# Fitting an antibody to the small subunit of acetolactate synthase

An arginine projects from a helix amid a largely basic site on our target, the small regulatory subunit of Hahella acetolactate synthase isozyme II. The binder is an antibody Fv. All structures and binding outcomes here are computed, with no experiment behind them.

Target sequence: MNAKPHPQTIFECKISSQPGALERVMRVVRVRGFQVEDLRLQRLPDGYEAQLTVSGSRPPETLLRQLQKLLDVKGLKALNQPTQTSTPELACA

Starting design: VH: QVQLVQSGAEVKKPGSSVKVSCKASGGTLIGSNIHWVRQAPGQGLEWMGIIIPRFGIPYYNQRFKGRVTITADESTSTAYMELSSLRSEDTAVYYCARENLRSTETKSMDVWGQGTLVTVSS VL: DIVMTQTPLSLSVTPGQPASISCRSSQSLDLDDDLNELHWYLQKPGQSPQLLIYEISNRFSGVPDRFSGSGSGTDFTLKISRVEAEDVGVYYCMQDNDSPHTFGQGTKLEIK

Backbone model:
């Protein structure tokens, strides 16, 4: 029953070292209906560098927009998103 | 005071493509997400998609079935929307709109371009 | 897709009288957080849409205090306490809680 994968979104960001910053990020992920599949944190002098892999049935656009609005989050970047179409990749101008 | 200035009106034949530009002045695209919304004559508003310029990643309303391509050029503070395989029902005014990410007060499309009329006729 | 249904679709109001516009979503827009993803826009004749109310009840900068928004779940309301001639146009609610983002059909406000 639970073997059906949802699409995954991988993103990275810097998270401030303020108390509760990581928890606020995780709350947004949860509230938007995504499951965290992987979380990698590296401590920096002024916060964390984070890479998250999330899955869910909803389009990730709303999640990414809400994360962009958090004061705790900077430099949000999605990794490997081929969203335009496959046809132009055949060397069309 | 950020303003969005769009390219001028266009008349196109069915089957062709159109590319509308949206230039931000008084700011950069990095602090903003850019939405595209269209309005057919006498009709309501229809959301087409968004680009998050920092990612370079667009997200589309699937009703357009891959006919829409949204891009941004950060160096010129300009976003683009290209609609291909034009049909007569694509006749509409096309708007770009800014979602300001740096304002704690604004969580929606707070600045709109003037609109670009695209007429598709044979 | 979340369908946004506005009522009425047309409204004719004597200046100085109140007006009320309803917007109903096909799915609840409430989430277990402080995020409110319902907004109102006004498109005056011949103009681009302009933001009126964001996040259910917050007036955008420069919007007169005779405009107010309220609601939760699936039911939202825009109220104008005293309609003025400059309020003529088409009012749209819009949700950005889910993709695609969707607008209501619009409510045309006219002066009697």
């Amino acid at each position: 029953m639970n073997a059906k994968p949802h699409p995954q979104t991988i993103f990275e960001c810097k998270i401030s070292s303020q108390p509760g910053a990581l928890e606020r990020v995780m709350r947004v992920v949860r509230v938007r209906g995504f499951q965290v599949e992987d979380l990698r944190l590296q401590r920096l002098p002024d916060g964390y560098e984070a890479q998250l892999t999330v899955s869910g049935s909803r389009p990730p656009e709303t999640l990414l927009r809400q994360l962009q609005k958090l004061l705790d989050v900077k430099g949000l970047k999605a990794l490997n998103q081929p969203t335009q179409t496959s046809t132009p990749e055949l060397a069309c101008a | 005071q950020v303003q969005l200035v769009q390219s001028g009106a266009e008349v196109k034949k069915p089957g062709s493509s159109v590319k509308v530009s949206c230039k931000a002045s008084g700011g950069t695209l990095i602090g903003s997400n850019i939405h595209w919304v269209r309005q057919a004559p006498g009709q309501g508003l229809e959301w087409m998609g968004i680009i998050i310029p920092r990612f370079g990643i667009p997200y589309y309303n699937q009703r357009f079935k891959g006919r829409v391509t949204i891009t941004a050029d950060e160096s010129t503070s300009t976003a683009y929307m290209e609609l291909s395989s034009l049909r007569s029902e694509d006749t509409a005014v096309y708007y770009c709109a800014r979602e300001n990410l740096r304002s704690t007060e604004t969580k929606s499309m707070d600045v709109w371009g003037q609109g670009t009329l695209v007429t598709v006729s044979s | 897709d979340i369908v946004m249904t506005q009522t009425p679709l047309s409204l004719s109001v004597t200046p100085g009288q109140p007006a009320s516009i309803s917007c109903r979503s096909s799915q609840s827009l409430d989430l277990d957080d402080d995020l409110n993803e319902l907004h109102w826009y006004l498109q005056k004749p011949g103009q681009s849409p302009q933001l009126l109310i964001y996040e259910i009840s917050n007036r955008f900068s420069g919007v007169p205090d005779r405009f107010s928004g309220s609601g939760s779940g699936t039911d939202f309301t825009l109220k104008i306490s005293r309609v003025e001639a400059e309020d003529v146009g088409v009012y749209y609610c819009m949700q950005d809680n889910d993709s695609p983002h969707t607008f209501g059909q619009g409510t045309k406000l006219e002066i009697k």

Binder residues carry HC or LC for heavy or light chain, while unprefixed residues are the target's. Numbering is sequential along each chain. That arginine, R65, begins in salt bridges with HC E99 and LC D96. Each variant is built from and compared with the baseline, the best design so far.

## The light chain around V31 and R32

LC D33 rests against V31 and LC S99 against P59, while LC H101 hydrogen-bonds to E61 and touches R65. Is binding lost with LC D33→W, LC S99→R and LC H101→A? Yes, predicted binding declines. No reliable pose emerges, so crowding and a missing hydrogen bond are only possible causes.

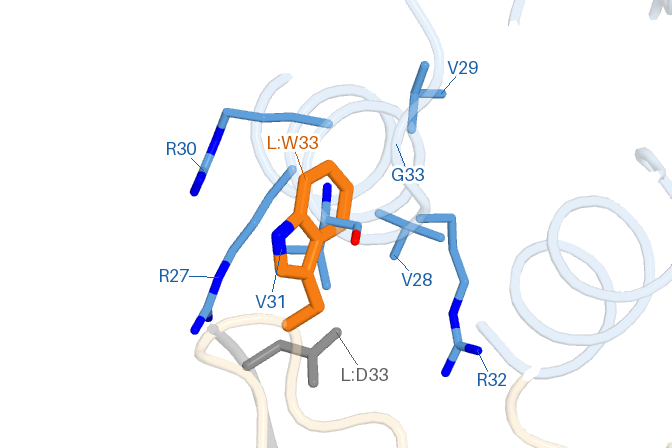
LC D33→W is laid onto the earlier pose near R30, V31 and R32, with the old side chain gray, the new orange and target residues blue. Here and below, any dashes link polar atoms that lie close in one sampled model; some don't hold up in repeat predictions, and the text doesn't count them.

LC E37 lies against R32, forms a salt bridge with it and hydrogen-bonds to Q66. Is binding tighter, looser or the same with LC E37→D? Tighter, by prediction, and this becomes the baseline. Aspartate keeps the bridge but drops the Q66 bond, and LC L35 gains contact with V31. The shorter acid may fit better beside R32.

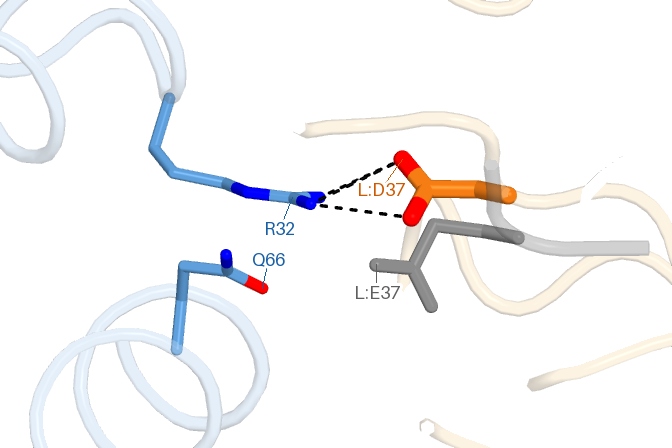
LC E37→D is shown with R32 and Q66.

LC D30 has no steady partner, whereas LC D37 pairs with R32 and LC D98 with R58. Do LC D30→Y, LC D37→S and LC D98→A compromise binding? Yes, severely in the prediction, which yields no dependable pose. Stripping acids from the arginines is a likely cause, though no substitution is isolated.

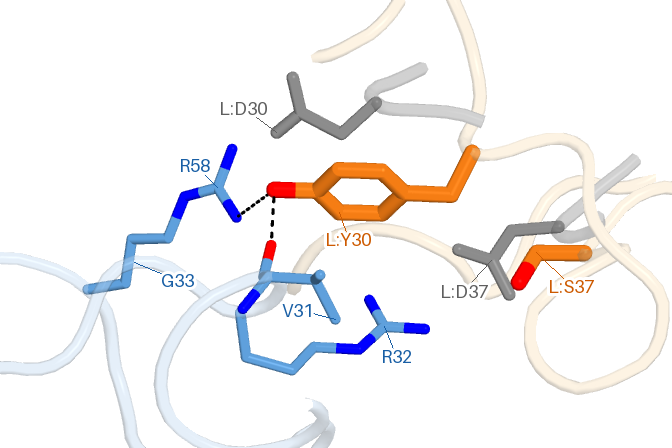
LC D30→Y and LC D37→S are shown with V31, R32 and R58.

## The rim and the helix bearing R65

HC T106 only grazes K69. Is HC T106→M a gain, a loss or a wash? A predicted wash, so threonine stays. Methionine finds no lasting contact, which probably leaves it little to contribute.

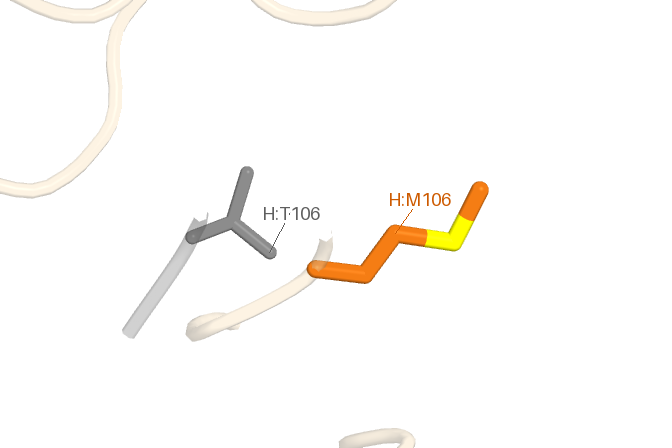
HC T106→M is shown with no target residue close enough to draw.

HC R54 just brushes G75. Does HC R54→S leave binding unchanged? No, predicted binding goes up, and serine is carried forward. It has no steady contact itself, though LC D37 gains a hydrogen bond to Q66. Removing positive charge near a basic surface may help.

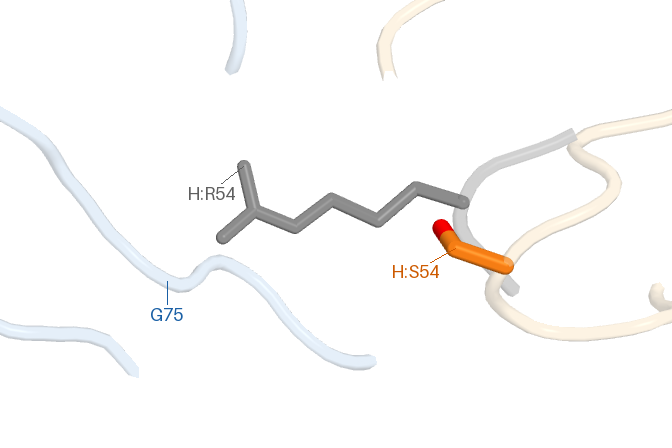
HC R54→S is shown with G75.

HC Y59 covers P60 and E61, LC D96 pairs with R65, and LC S99 meets P59. Is binding lost with HC Y59→A, LC D96→N and LC S99→F? Yes, predicted binding falls steeply, with no trustworthy pose. The missing ring, neutralized acid and added bulk could each contribute.

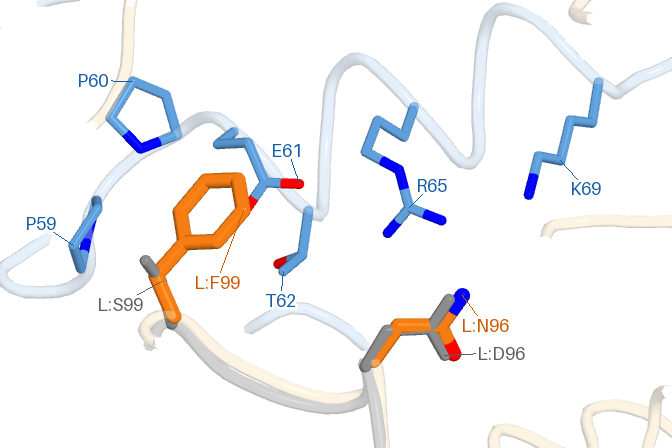
LC D96→N and LC S99→F are laid onto the earlier pose near P59, E61 and R65.

HC I52 lightly touches L64 and Q68. What is your verdict on HC I52→L: tighter, looser or the same? About the same, as modelled, so it is not kept. Leucine settles against L64, but exchanging similar hydrophobic side chains apparently changes little.

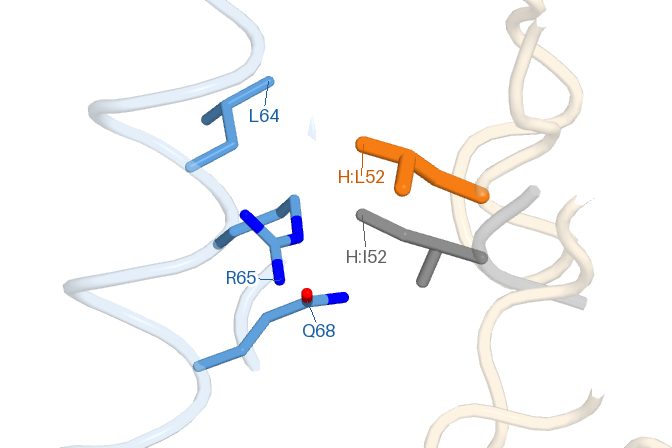
HC I52→L is shown with L64, R65 and Q68.

HC G56 makes no steady contact. Does HC G56→A compromise binding? No, it roughly matches the baseline in the prediction, and glycine stays. Alanine also finds no partner, which may explain the indifference.

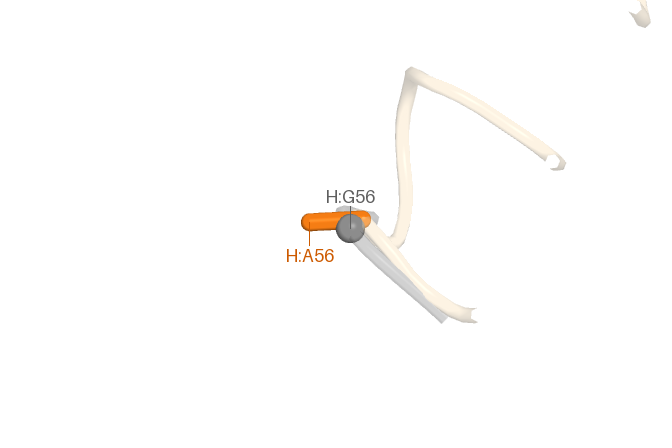
HC G56→A is shown with no target residue in drawing range.

HC E99 bridges R65 and K69, HC K107 leans on K69, and LC L35 touches V31 and Q66. Are HC E99→W, HC K107→Y and LC L35→M a gain, a loss or a wash? A large predicted loss. The pose is uncertain, but replacing an acid between basic residues with a bulky ring is one plausible cause.

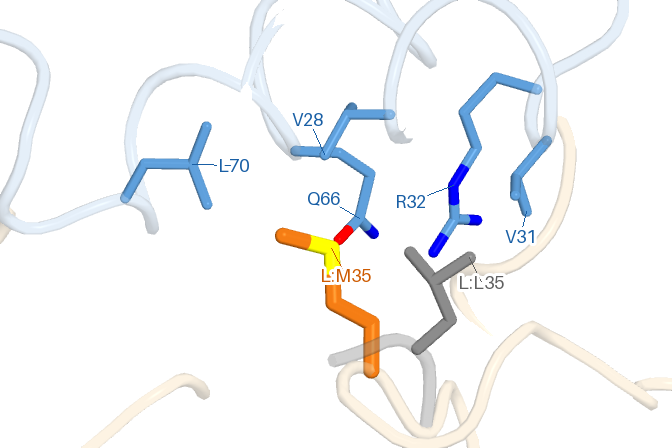
LC L35→M is shown with V31, R32 and Q66.

## CDR-H2 and the patch around L64

HC I52 skims L64 and Q68, HC F55 lies against L76, K77 and A78, and HC P58 has no steady partner. Do HC I52→L, HC F55→L and HC P58→T leave binding unchanged? No, predicted binding rises greatly, and all three enter the baseline.

HC L55 nestles against L64, L76 and K77, and HC S54 now hydrogen-bonds to Q68. HC L52 and HC T58 make only glancing contacts. Since HC I52→L alone changes little, the benefit probably comes from the other substitutions or the combination, perhaps through better seating of the loop.

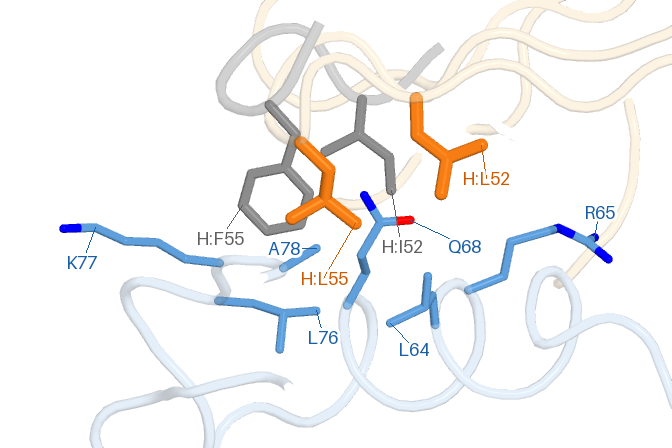
HC F55→L and HC I52→L are shown with L64, Q68, L76 and K77.

HC L55 occupies that patch, HC Y59 touches P60, E61 and Q84, and HC K107 meets K69. Is binding lost with HC L55→Y, HC Y59→H and HC K107→N? Yes, predicted binding drops sharply. Tyrosine hydrogen-bonds to Q68 and the L76 backbone, histidine touches P59 and E61, and the asparagine's backbone bonds to K69. However, HC S54 loses Q68 and HC L101 loses K69, suggesting that new hydrogen bonds need not repay a disturbed fit.

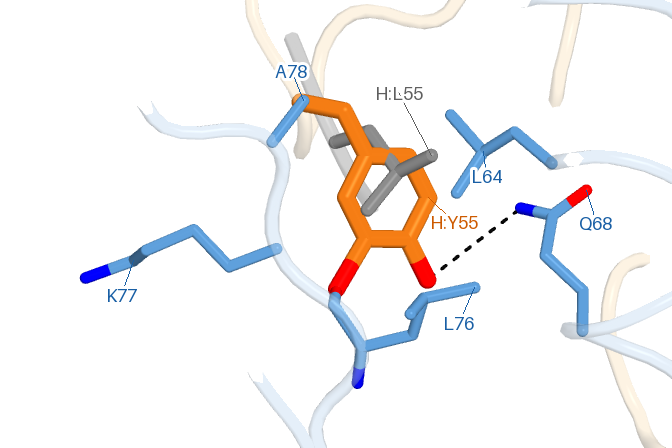
HC L55→Y is shown with L64, Q68 and L76.

HC I57 touches A78 and P82, HC E99 bridges R65 and K69, and LC D32 pairs with R27 and R30. Do HC I57→E, HC E99→Q and LC D32→M make binding tighter, looser or the same? Far looser, as computed. Glutamate touches A78, glutamine R65 and methionine V31, but those salt bridges are gone. Lost charge pairing is a likely cause, though the blame cannot be divided.

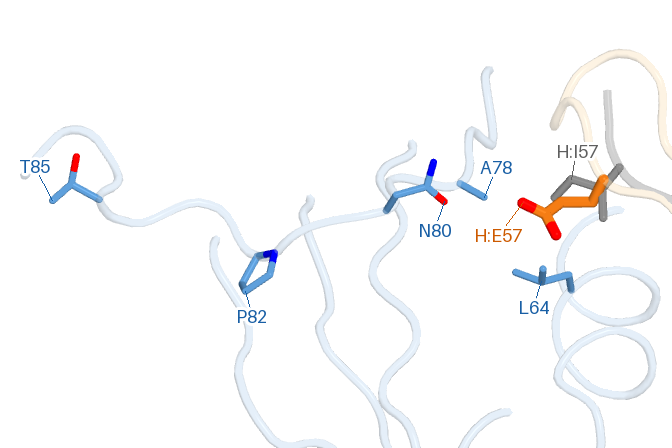
HC I57→E is shown with L64, A78 and P82.

HC G56 still lacks a partner, HC I57 meets A78 and P82, and HC T106 grazes K69. Do HC G56→A, HC I57→Y and HC T106→N compromise binding? No, they bring a predicted improvement and are kept. The alanine's backbone hydrogen-bonds to Q81, tyrosine spreads over P60, E61 and L64, and asparagine hydrogen-bonds to K69. Any of these may help, although alanine alone makes little difference on an earlier baseline.

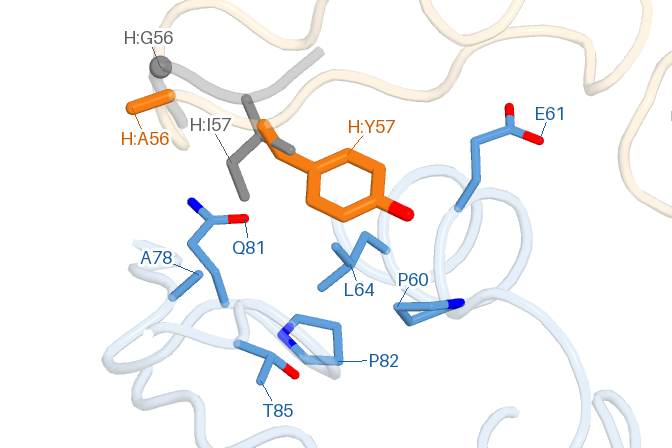
HC I57→Y and HC G56→A are shown with P60, E61, L64 and Q81.

HC L55 sits against L64, L76 and K77. Is restoring the ring with HC L55→F a gain, a loss or a wash? A predicted loss, so leucine stays. Phenylalanine keeps L64 and L76 but trades K77 for Q68. This single substitution suggests that the patch suits a compact aliphatic side chain better than a ring, consistent with the tyrosine variant.

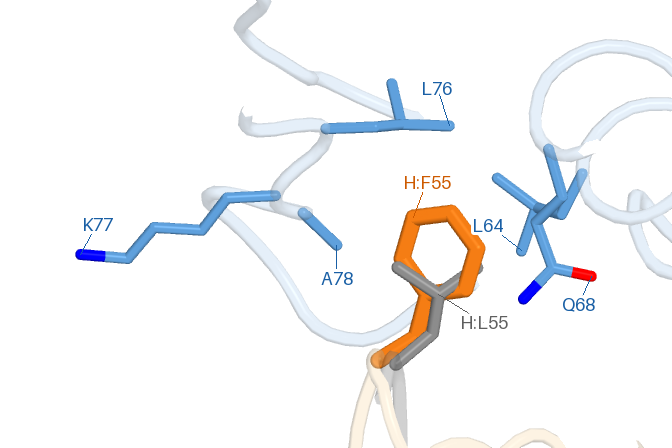
HC L55→F is shown with L64, Q68, L76 and K77.

## CDR-L3 beside R32 and R58

LC N97 hydrogen-bonds through its backbone to R32 and R58. Does LC N97→D leave binding unchanged? Yes, essentially unchanged in the prediction, so asparagine stays. Aspartate forms salt bridges with both arginines but loses the backbone bond to R58. That loss, or the cost of shedding water from a charge, may cancel the benefit.

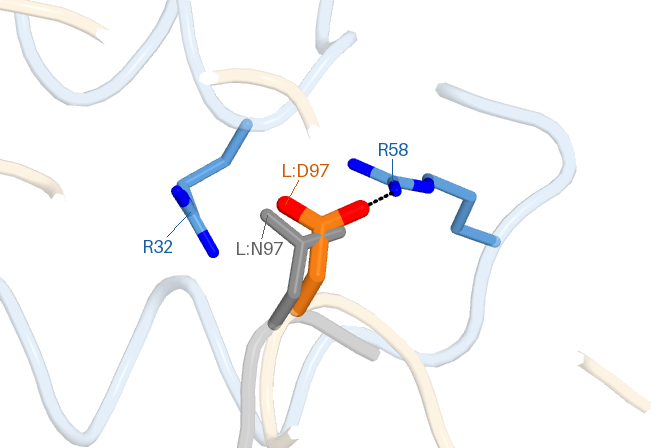
LC N97→D is shown with R32 and R58.

## The whole interface

The best design combines LC E37→D with HC I52→L, HC R54→S, HC F55→L, HC G56→A, HC I57→Y, HC P58→T and HC T106→N. Its interface is confidently modelled, and its predicted binding is far better than the start's.

Final design: VH: QVQLVQSGAEVKKPGSSVKVSCKASGGTLIGSNIHWVRQAPGQGLEWMGIILPSLAYTYYNQRFKGRVTITADESTSTAYMELSSLRSEDTAVYYCARENLRSTENKSMDVWGQGTLVTVSS VL: DIVMTQTPLSLSVTPGQPASISCRSSQSLDLDDDLNDLHWYLQKPGQSPQLLIYEISNRFSGVPDRFSGSGSGTDFTLKISRVEAEDVGVYYCMQDNDSPHTFGQGTKLEIK

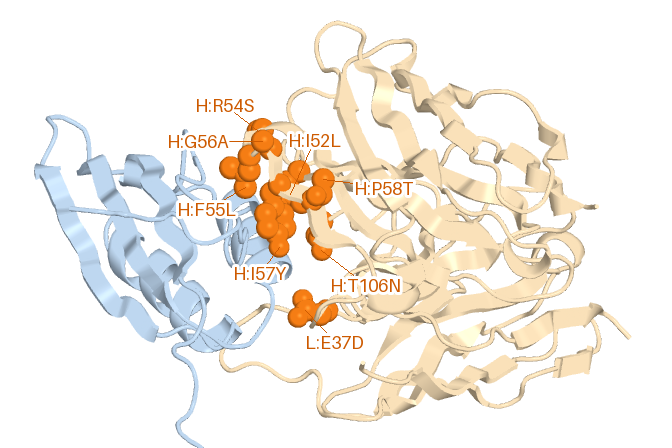
The final complex shows the target in pale blue and the binder in pale orange, with side chains that differ from the start as orange spheres.

The predictions favor acids facing the basic residues: HC E99 at R65 and K69, LC D96 at R65, LC D98 at R58, and the short LC D37 at R32. Around L64 and the nearby prolines, they favor aliphatic HC L55 alongside aromatic HC Y57 and HC Y59. Neutral polar groups complete the fit, with HC S54 at Q68, HC N106 at K69 and LC H101 at E61. Of these preferences, only LC D37, HC S54 and HC L55 rest on single substitutions.

The same predictions advise against stripping paired acids, placing a ring at HC 55 or keeping arginine at HC 54. They also hint that bulk at LC 99 is unwelcome, and they show that an extra salt bridge need not bring a gain.